User: The target is a class I SAM-dependent methyltransferase from Gammaproteobacteria.

Target sequence: MTKKFAVQYLNESQWQQMRGEVLIDLASPQVGETVVDLGCGTGRLTQQLSQRVGRSGQIIAIDPDENRLDIAKHDLDETCDQIDFILGTSDKLSVVENGIVDLIYSNYVVHWIEDKPALFDHVRRCLKEDGRLVFELVGELPKFLQQVSKLAGSSGKALLDQFHCLSYSEWTELIRKNDLVIEHIDWLKLEYKFDDLTQFFDWWEATTHGAFQRSMISEPSMQALEVDYPKGVQFSGYSFQGIVYKR

Starting minibinder sequence: MPKFLRLTEDEYEEYLEKLGETAEVVGAMPSINLGNPEEPNTVLAYVRYIDKETGELKTAFIRVLLED

Computed backbone of the complex, before any changes:
């Protein structure tokens, strides 16, 4: 890649926030729309969705992590009364009425969901005609992340088992099998750079919500990593990004 | 859905220069598109910028054609 395309490397929270904000712009939520934020976390992107749809719109924010959801409620409940917070996984789409949702927004969540067909059944049921799902997710877990996570023993292997990634063709087949129309779909190569292992581990621990911790790596293995990566780490990842419509 | 601009590498550089006259670019997130068979060998660039007059934060969506 030429230097005019140089990637700006951000810290872990800024990178995820910026990509989510770009995905919101791509989703183009309109005043008055009903939006599901699937995997809302601490609500930073939920707040922006709420601002876009305005007081006449509605946000249904779903997250399985009680601690993150408690933060979101604390920060947003009193100022954004159009947001309904639901503790649960994608199965909690079952409490959403049929055919009322304009937009289902999901940022780096769907790769955690094993039963993709069940998810898409809920998506199709919830969406209005001409409603849309806009999502971005881990398309392929980088090999470096797999290698480092395996050094964390059985806990690291259990973490890797939580990723349910599909190929590009598997995604397109699943989407079309559920009678959804692809408007935009890309398989994007992303470059990650960390100036040292500490910065990388801070990022990976945050990204995995503590499921990976550097303390799980033995001292000899950690020392070997420090020898191998004295000036930090760089690796490629792949994201799947899609906009699909119910038609 | 926002409009994607389709630019050559030189046009993209010119676009950024022109954008800089009226906006502050706060980030560009180029991603190589490897899996879309209709857009092979393109760079998908999301250019985040602040309009200097309004202070509004915006995203430009650009597909850049890679030159051989």
């Amino acid at each position: 890649m030429t230097k005019k395309f140089a990637v700006q490397y951000l810290n872990e929270s800024q990178w995820q926030q910026m990509r989510g904000e770009v995905l919101i712009d791509l989703a183009s939520p309109q005043v008055g729309e009903t939006v599901v934020d699937l995997g809302c976390g601490t609500g930073r992107l939920t707040q922006q969705l709420s601002q876009r749809v305005g007081r006449s719109g509605q946000i249904i924010a779903i997250d399985p992590d009680e601690n993150r959801l408690d933060i979101a409620k604390h920060d947003l409940d009193e100022t954004c009364d159009q947001i309904d917070f639901i503790l649960g996984t994608s199965d909690k789409l079952s409490v959403v009425e049929n055919g009322i949702v304009d937009l289902i927004y999901s940022n780096y969540v769907v790769h955690w969901i094993e039963d993709k067909p069940a998810l898409f059944d809920h998506v199709r049921r919830c969406l209005k005609e001409d409603g849309r799902l806009v999502f971005e997710l881990v398309g392929e877990l980088p090999k470096f992340l797999q290698q480092v996570s395996k050094l964390a023993g059985s806990s690291g292997k259990a973490l890797l088992d939580q990723f349910h990634c599909l190929s590009y063709s598997e995604w397109t087949e699943l989407i079309r099998k559920n009678d959804l129309v692809i408007e935009h779909i890309d398989w994007l190569k992303l470059e990650y750079k960390f100036d040292d292992l500490t910065q990388f581990f801070d990022w990976w621990e945050a990204t995995t919500h503590g499921a990976f911790q550097r303390s799980m790596i033995s001292e000899p293995s950690m020392q070997a990593l420090e020898v191998d990566y004295p000036k930090g780490v760089q690796f490629s990842g792949y994201s799947f990004q899609g906009i699909v419509y119910k038609r | 859905m926002p409009k994607f601009l389709r630019l050559t590498e030189d046009e993209y550089e010119e676009y950024l220069e022109k954008l800089g006259e009226t906006a502050e670019v706060v980030g560009a997130m180029p991603s190589i598109n490897l899996g879309n068979p209709e857009e092979p060998n393109t760079v998908l660039a999301y250019v985040r910028y602040i309009d200097k007059e309004t202070g509004e934060l915006k995203t430009a969506f650009i597909r850049v054609l890679l030159e051989d």

Reply: Every structure and binding outcome discussed here is computed, not measured.

User: True or false: E9->D would cost the binder some of its binding.

Reply: False; binding is predicted to hold. In the binder's first helix, E9 forms a salt bridge with target K4 and lies against target F5. The shorter aspartate loses F5 but keeps the bridge and adds a backbone hydrogen bond to K4. The starting design remains the incumbent, the best so far.

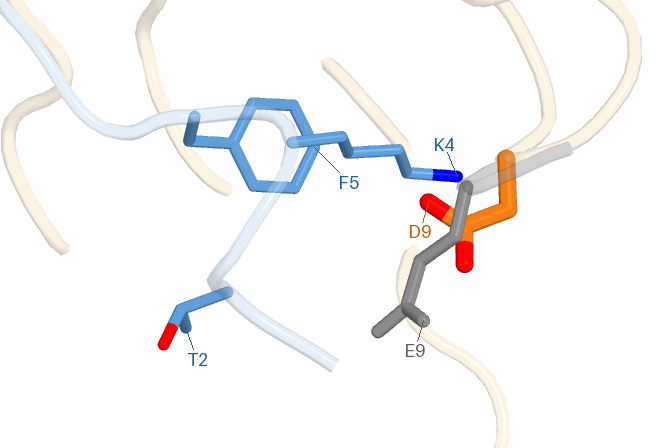
E9->D beside target T2, K4 and F5, with the old side chain gray, the new one orange and target residues blue. Only one of the repeated predictions is pictured each time, with dashes for its possible hydrogen bonds; the discussion ignores those that don't recur across predictions.

User: Does M29->R impair binding?

Reply: No, modelled binding is left intact. On the binder's second strand, M29 touches target M18 and V22. Arginine instead pairs with target E12 and rests against W15 and L190, while binder E13 loses its salt bridge to target K4. Gains and losses may cancel, and the mutation is not kept.

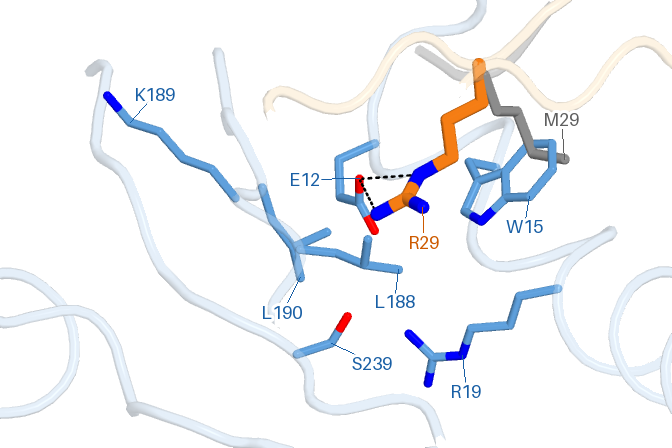
M29->R among target residues including E12, W15 and L190.

User: Does K58->R reduce the binder's affinity?

Reply: No, predicted affinity seems steady, so the incumbent stays. On the binder's fourth strand, K58 only grazes target D25, and arginine finds no lasting partner. The swap preserves charge at a position that probably contributes little.

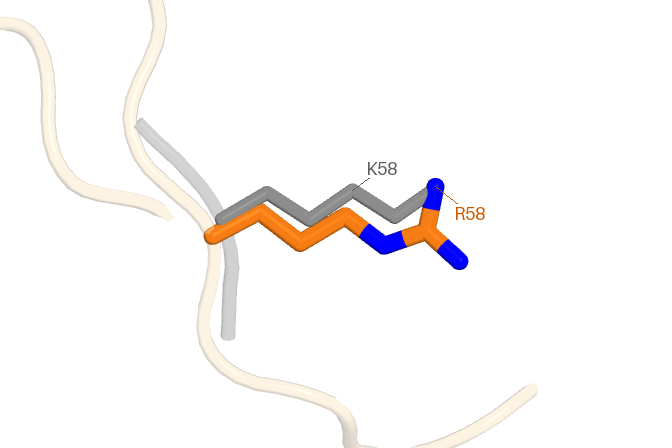
K58->R, with no target residue near enough to draw.

User: Should V26->D + R48->Y go into the affinity-maturation round?

Reply: No; the pair is predicted to undermine binding. Binder V26, on the second strand, merely brushes target Q8. Binder R48, on the third, forms salt bridges with target E21 and D25 and lies along M18 and V22. The mutant cannot be placed reliably. Losing those bridges is a plausible cause, though V26->D may contribute.

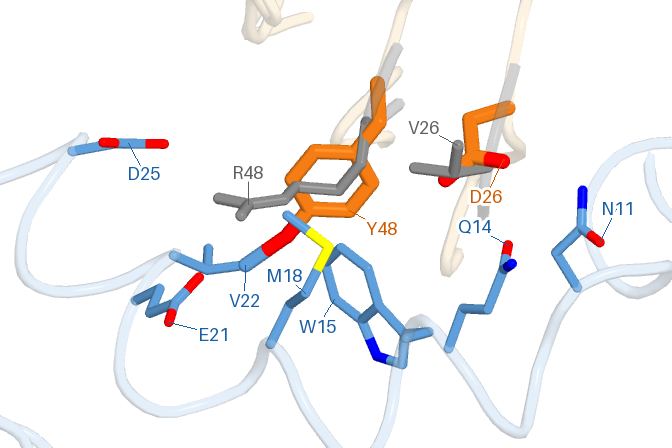
V26->D + R48->Y with target residues including M18, E21, V22 and D25.

User: Would you expect N36->S to destabilise the complex?

Reply: No, computed stability stays about the same. In a binder loop, N36 hydrogen-bonds to target D186 and the backbone of I185. The shorter serine gives up both and only skims target Y168 and I185, suggesting those bonds are dispensable. The incumbent is unchanged.

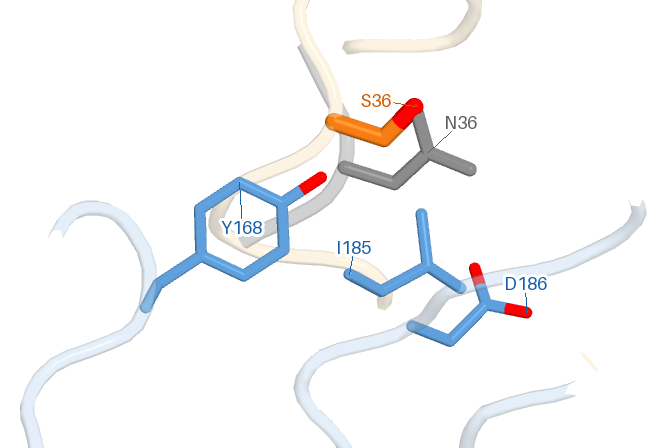
N36->S near target Y168, I185 and D186.

User: True or false: F4->K + F61->Y would cost the binder some binding.

Reply: True, and the predicted loss is large. F4, in the binder's opening loop, sits against target L26 and H184, while F61, on its fourth strand, covers target D25 and L26. No trustworthy arrangement emerges for the mutant. Both mutations add polarity around the same leucine, which may spoil a hydrophobic patch, but their effects cannot be separated.

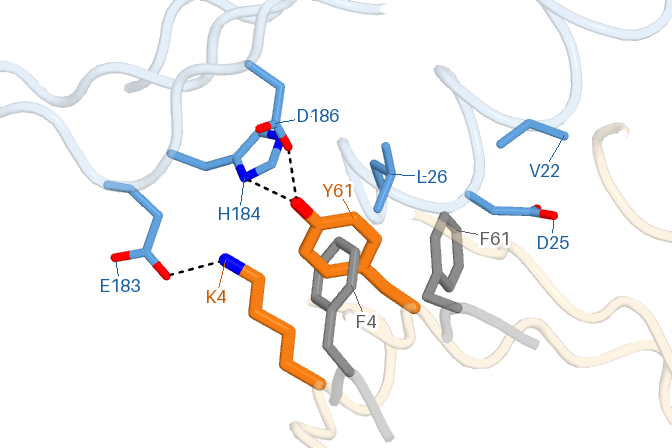
F4->K + F61->Y with target residues including D25, L26 and H184.

User: Does F4->K + T59->H impair binding?

Reply: Yes, modelled binding is severely impaired. Besides replacing F4, this removes the binder's fourth-strand T59, which fits against target V22 and hydrogen-bonds to D25. The mutant's contacts are uncertain. Histidine may be too bulky there, or the lysine shared with the previous mutant may do the damage.

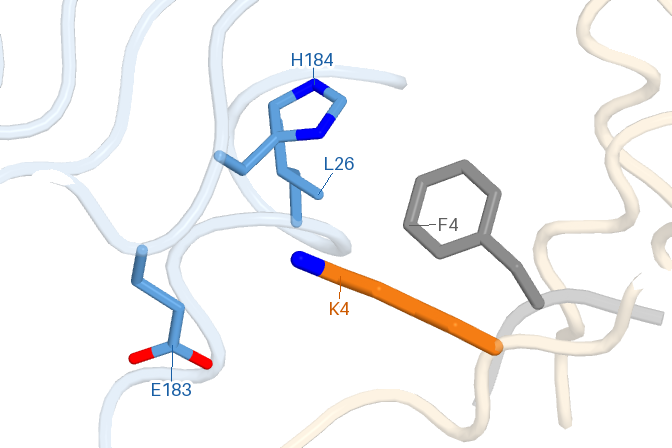
The F4->K mutation of this pair, beside target L26, E183 and H184.

User: Does R48->N reduce affinity?

Reply: Yes, predicted affinity falls sharply, leaving no dependable model of the complex. This single mutation shows that binder position 48 matters. Asparagine is short and neutral, so it probably replaces neither arginine's reach across target M18 and V22 nor its charge pairing with E21 and D25. The earlier tyrosine also lacks that charge.

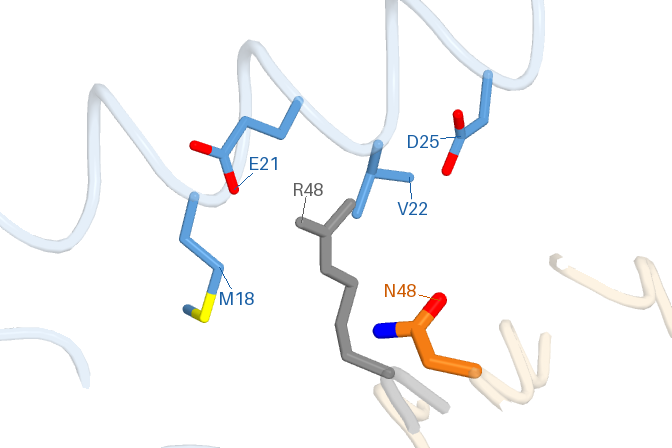
R48->N facing target M18, E21, V22 and D25.

User: Should T59->K + R63->L go into affinity maturation?

Reply: No; binding is expected to suffer badly. On the binder's fourth strand, T59 hydrogen-bonds to target D25 and R63 forms a salt bridge with target D186. Leucine cannot make that bridge, and lysine may fit poorly in threonine's place despite the nearby acid. With two mutations and no reliable structure, the cause stays open.

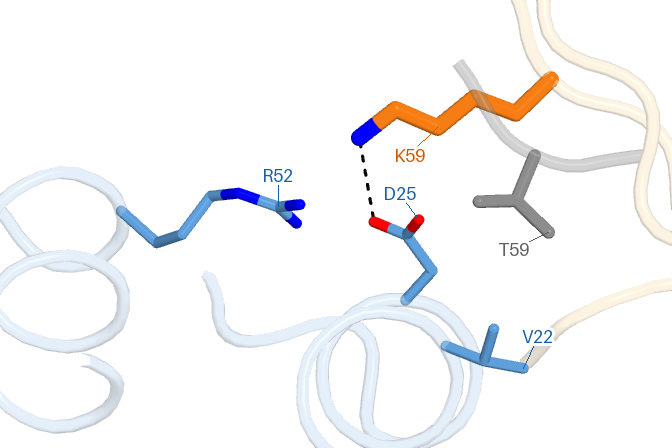
The T59->K mutation of this pair, near target V22, D25 and R52.

User: Would you expect E9->D + Y46->L to destabilise the complex?

Reply: Yes, strong destabilisation is predicted. Since E9->D alone is tolerated, suspicion falls on Y46->L, in the binder's third strand. The tyrosine contacts target V22 and hydrogen-bonds to Q241. Leucine has neither the ring nor the hydroxyl, a likely explanation, although the mutant's placement is unresolved.

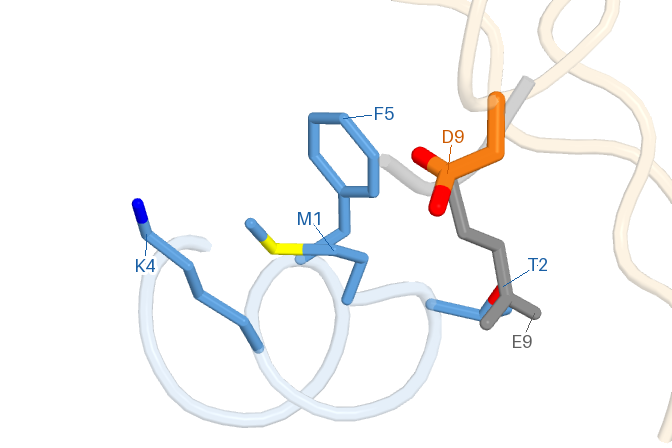
The E9->D mutation of this pair, with target M1, T2, K4 and F5.

User: True or false: P2->V + F61->W would cost the binder some binding.

Reply: True; much of the predicted binding is lost. Binder P2, in the opening loop, and binder F61 both lean on target L26. The mutant has no convincing docked position. Tryptophan may crowd this patch, or losing proline may loosen the loop.

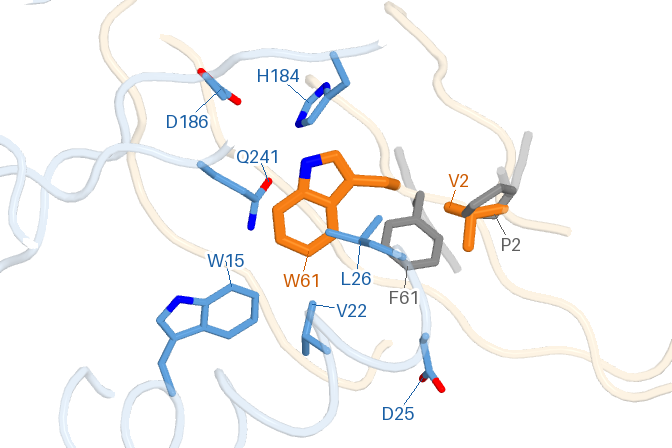
P2->V + F61->W among target residues including V22, D25 and L26.

User: Does D10->A impair binding?

Reply: No; computed binding is left intact. D10, in the binder's first helix, scarcely reaches target K4, and alanine makes no persistent contact. The hydrogen bond from binder N33 to target D186 also disappears without evident cost. The incumbent stands.

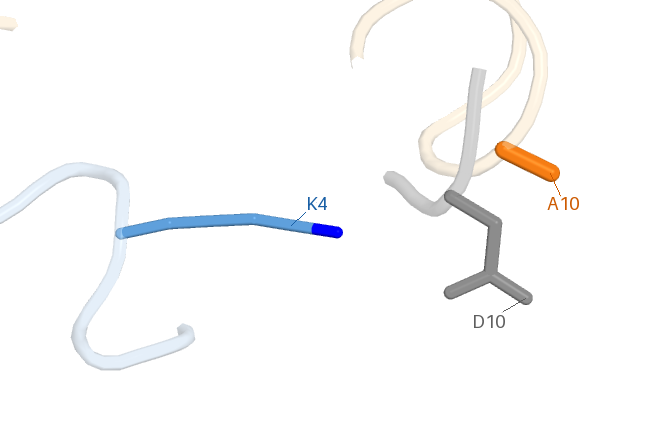
D10->A near target K4.

User: Does F61->I reduce affinity?

Reply: Yes, predicted affinity decreases. Binder F61 lays a flat ring over target D25 and L26. Isoleucine is also hydrophobic, but it is shorter and branches near the backbone, so it may cover that helix less well. The mutant's contacts cannot be assigned with confidence.

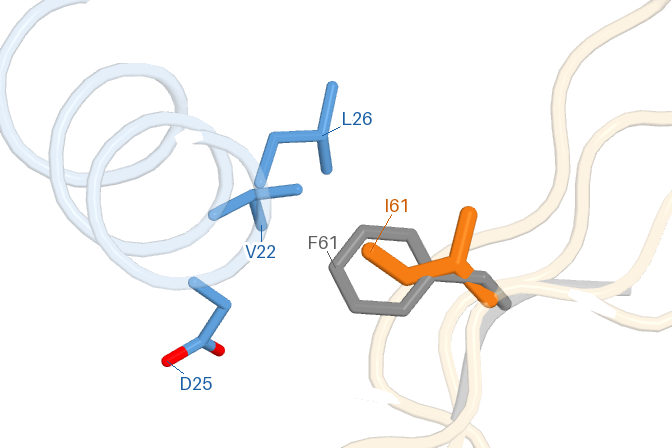
F61->I beside target V22, D25 and L26.

User: Should D10->E go into affinity maturation?

Reply: It is optional; modelled binding seems unaffected, and it is not carried forward. Even the longer glutamate gains no stable hold on target K4. Together with the alanine mutant, this suggests binder position 10 is peripheral.

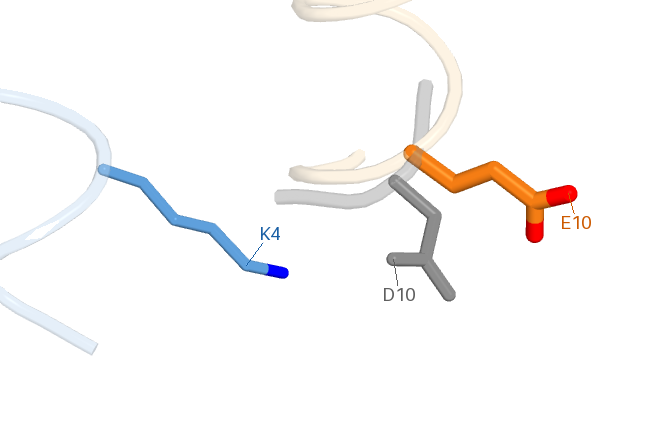
D10->E near target K4.

User: Would you expect N33->D to destabilise the complex?

Reply: No, predicted stability is about the same. Binder loop residue N33 hydrogen-bonds to target D186, whereas aspartate, now sharing that residue's charge, holds no steady contact. The binder shifts, bringing its Y12 against target K4 and its V25 against target V7, which may compensate. The starting design is still the incumbent.

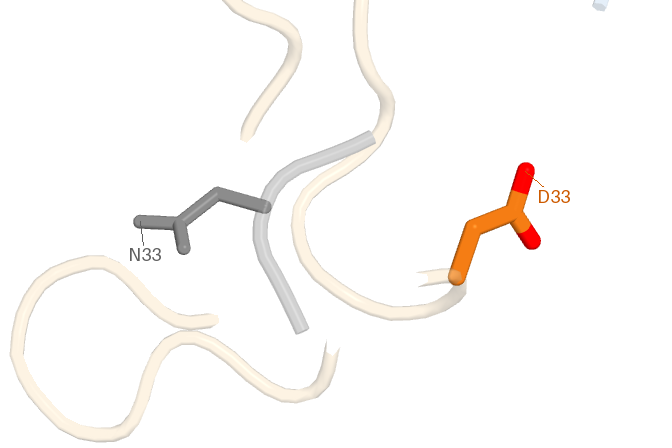
N33->D, with the old binder overlaid on the new pose and no target residue near enough to draw.

User: True or false: L34->P + V64->I would cost the binder some binding.

Reply: False; it gains predicted binding and becomes the incumbent. Binder loop residue L34 makes a backbone hydrogen bond with target W187 and touches K189 and Y238. Proline, which has no backbone NH, meets target Y168 instead. On the fourth strand, binder I64 touches target F5 just as valine does.

The binder also shifts, moving its M29 from target M18 onto L188 and L190, while its V26 takes up M18. Proline may reshape the loop to favor this arrangement, but neither mutation can be credited alone.

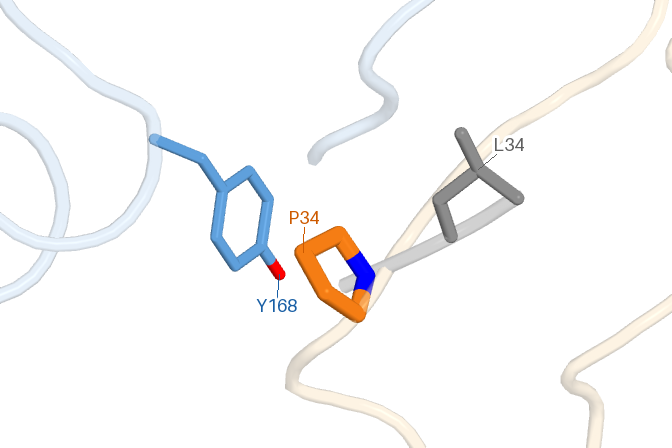
The L34->P mutation of this pair beside target Y168, with the old binder overlaid on the new pose.

User: Does M29->F impair binding of this new incumbent?

Reply: No, it improves modelled binding and is kept. Phenylalanine preserves methionine's contacts with target L188 and L190 and adds W15, which binder Y46 now touches too. The ring plausibly fills a hydrophobic space between the target's helix and strand. Arginine also reaches W15, without benefit, but it is charged and that mutant is built on the starting design.

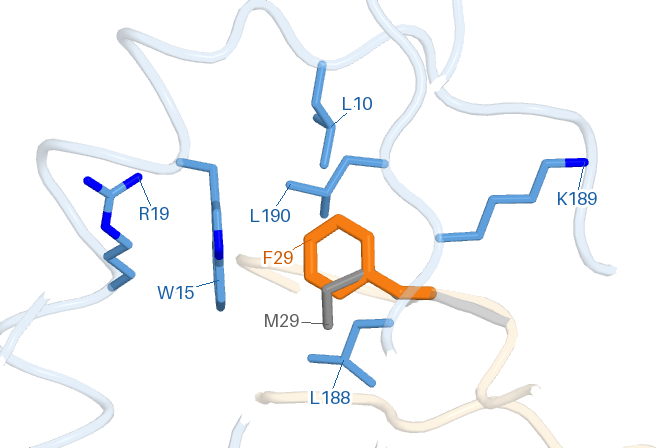
M29->F among target residues including W15, L188 and L190.

User: Does adding P30->R reduce affinity?

Reply: No, predicted affinity increases, making this mutant the incumbent. On the binder's second strand, P30 contacts target K189 and shares a backbone hydrogen bond with it. Arginine lies against target Y9 instead, and the binder shifts again. Its Y12 leaves target F5 to pack and hydrogen-bond with Y9, and its L16 meets target V7. R30 forms no salt bridge, so the gain may come from a better fit along this target loop.

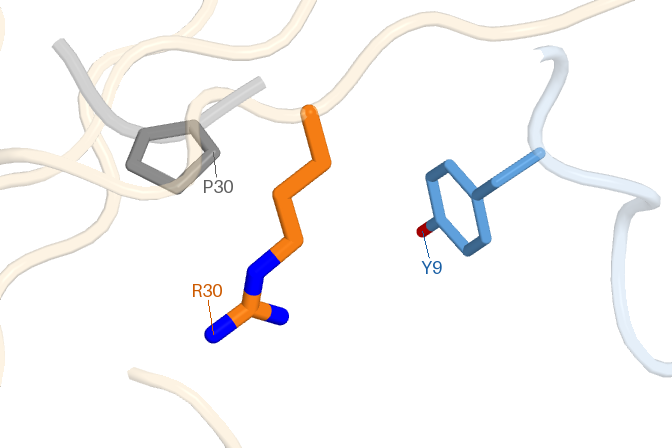
P30->R beside target Y9, with the old binder overlaid on the new pose.

User: Which design is best overall?

Reply: The one carrying M29->F + P30->R + L34->P + V64->I. It is predicted to bind far better than the start, with a confidently modelled interface.

Final sequence: MPKFLRLTEDEYEEYLEKLGETAEVVGAFRSINPGNPEEPNTVLAYVRYIDKETGELKTAFIRILLED

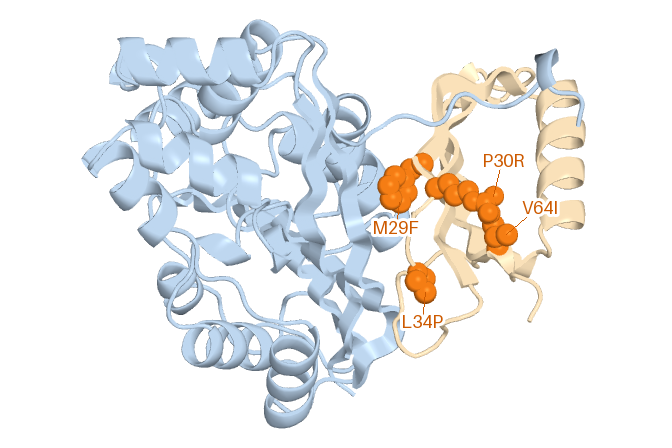
The whole final complex, with the target pale blue, the binder pale orange and side chains that differ from the start as orange spheres.

User: What does this target want from a binder?

Reply: The predictions favor hydrophobic cover for the target helix bearing W15, M18, V22 and L26, with polar partners for its acids. Binder position 48 suits a long, positive arginine that reaches target E21 and D25, and position 61 prefers phenylalanine to isoleucine. Single mutations support both. Evidence from paired mutations also points to keeping binder Y46 for its ring and hydroxyl and, less firmly, nonpolar P2 and F4, small polar T59, and R63 opposite target D186.

The predicted gains come from aromatic binder F29 against target W15, L188 and L190, from binder R30 against target Y9, and from binder P34 and I64 together. In the final model, backbone hydrogen bonds also join binder A28 to target Q8 and L10, and binder G35 to target W187.

The predictions argue against shortening and neutralising binder R48, removing the rings at binder positions 46 and 61, or adding polarity or bulk around target L26. The substitutions tried singly at binder positions 9, 10, 33, 36 and 58 make little difference to the starting design.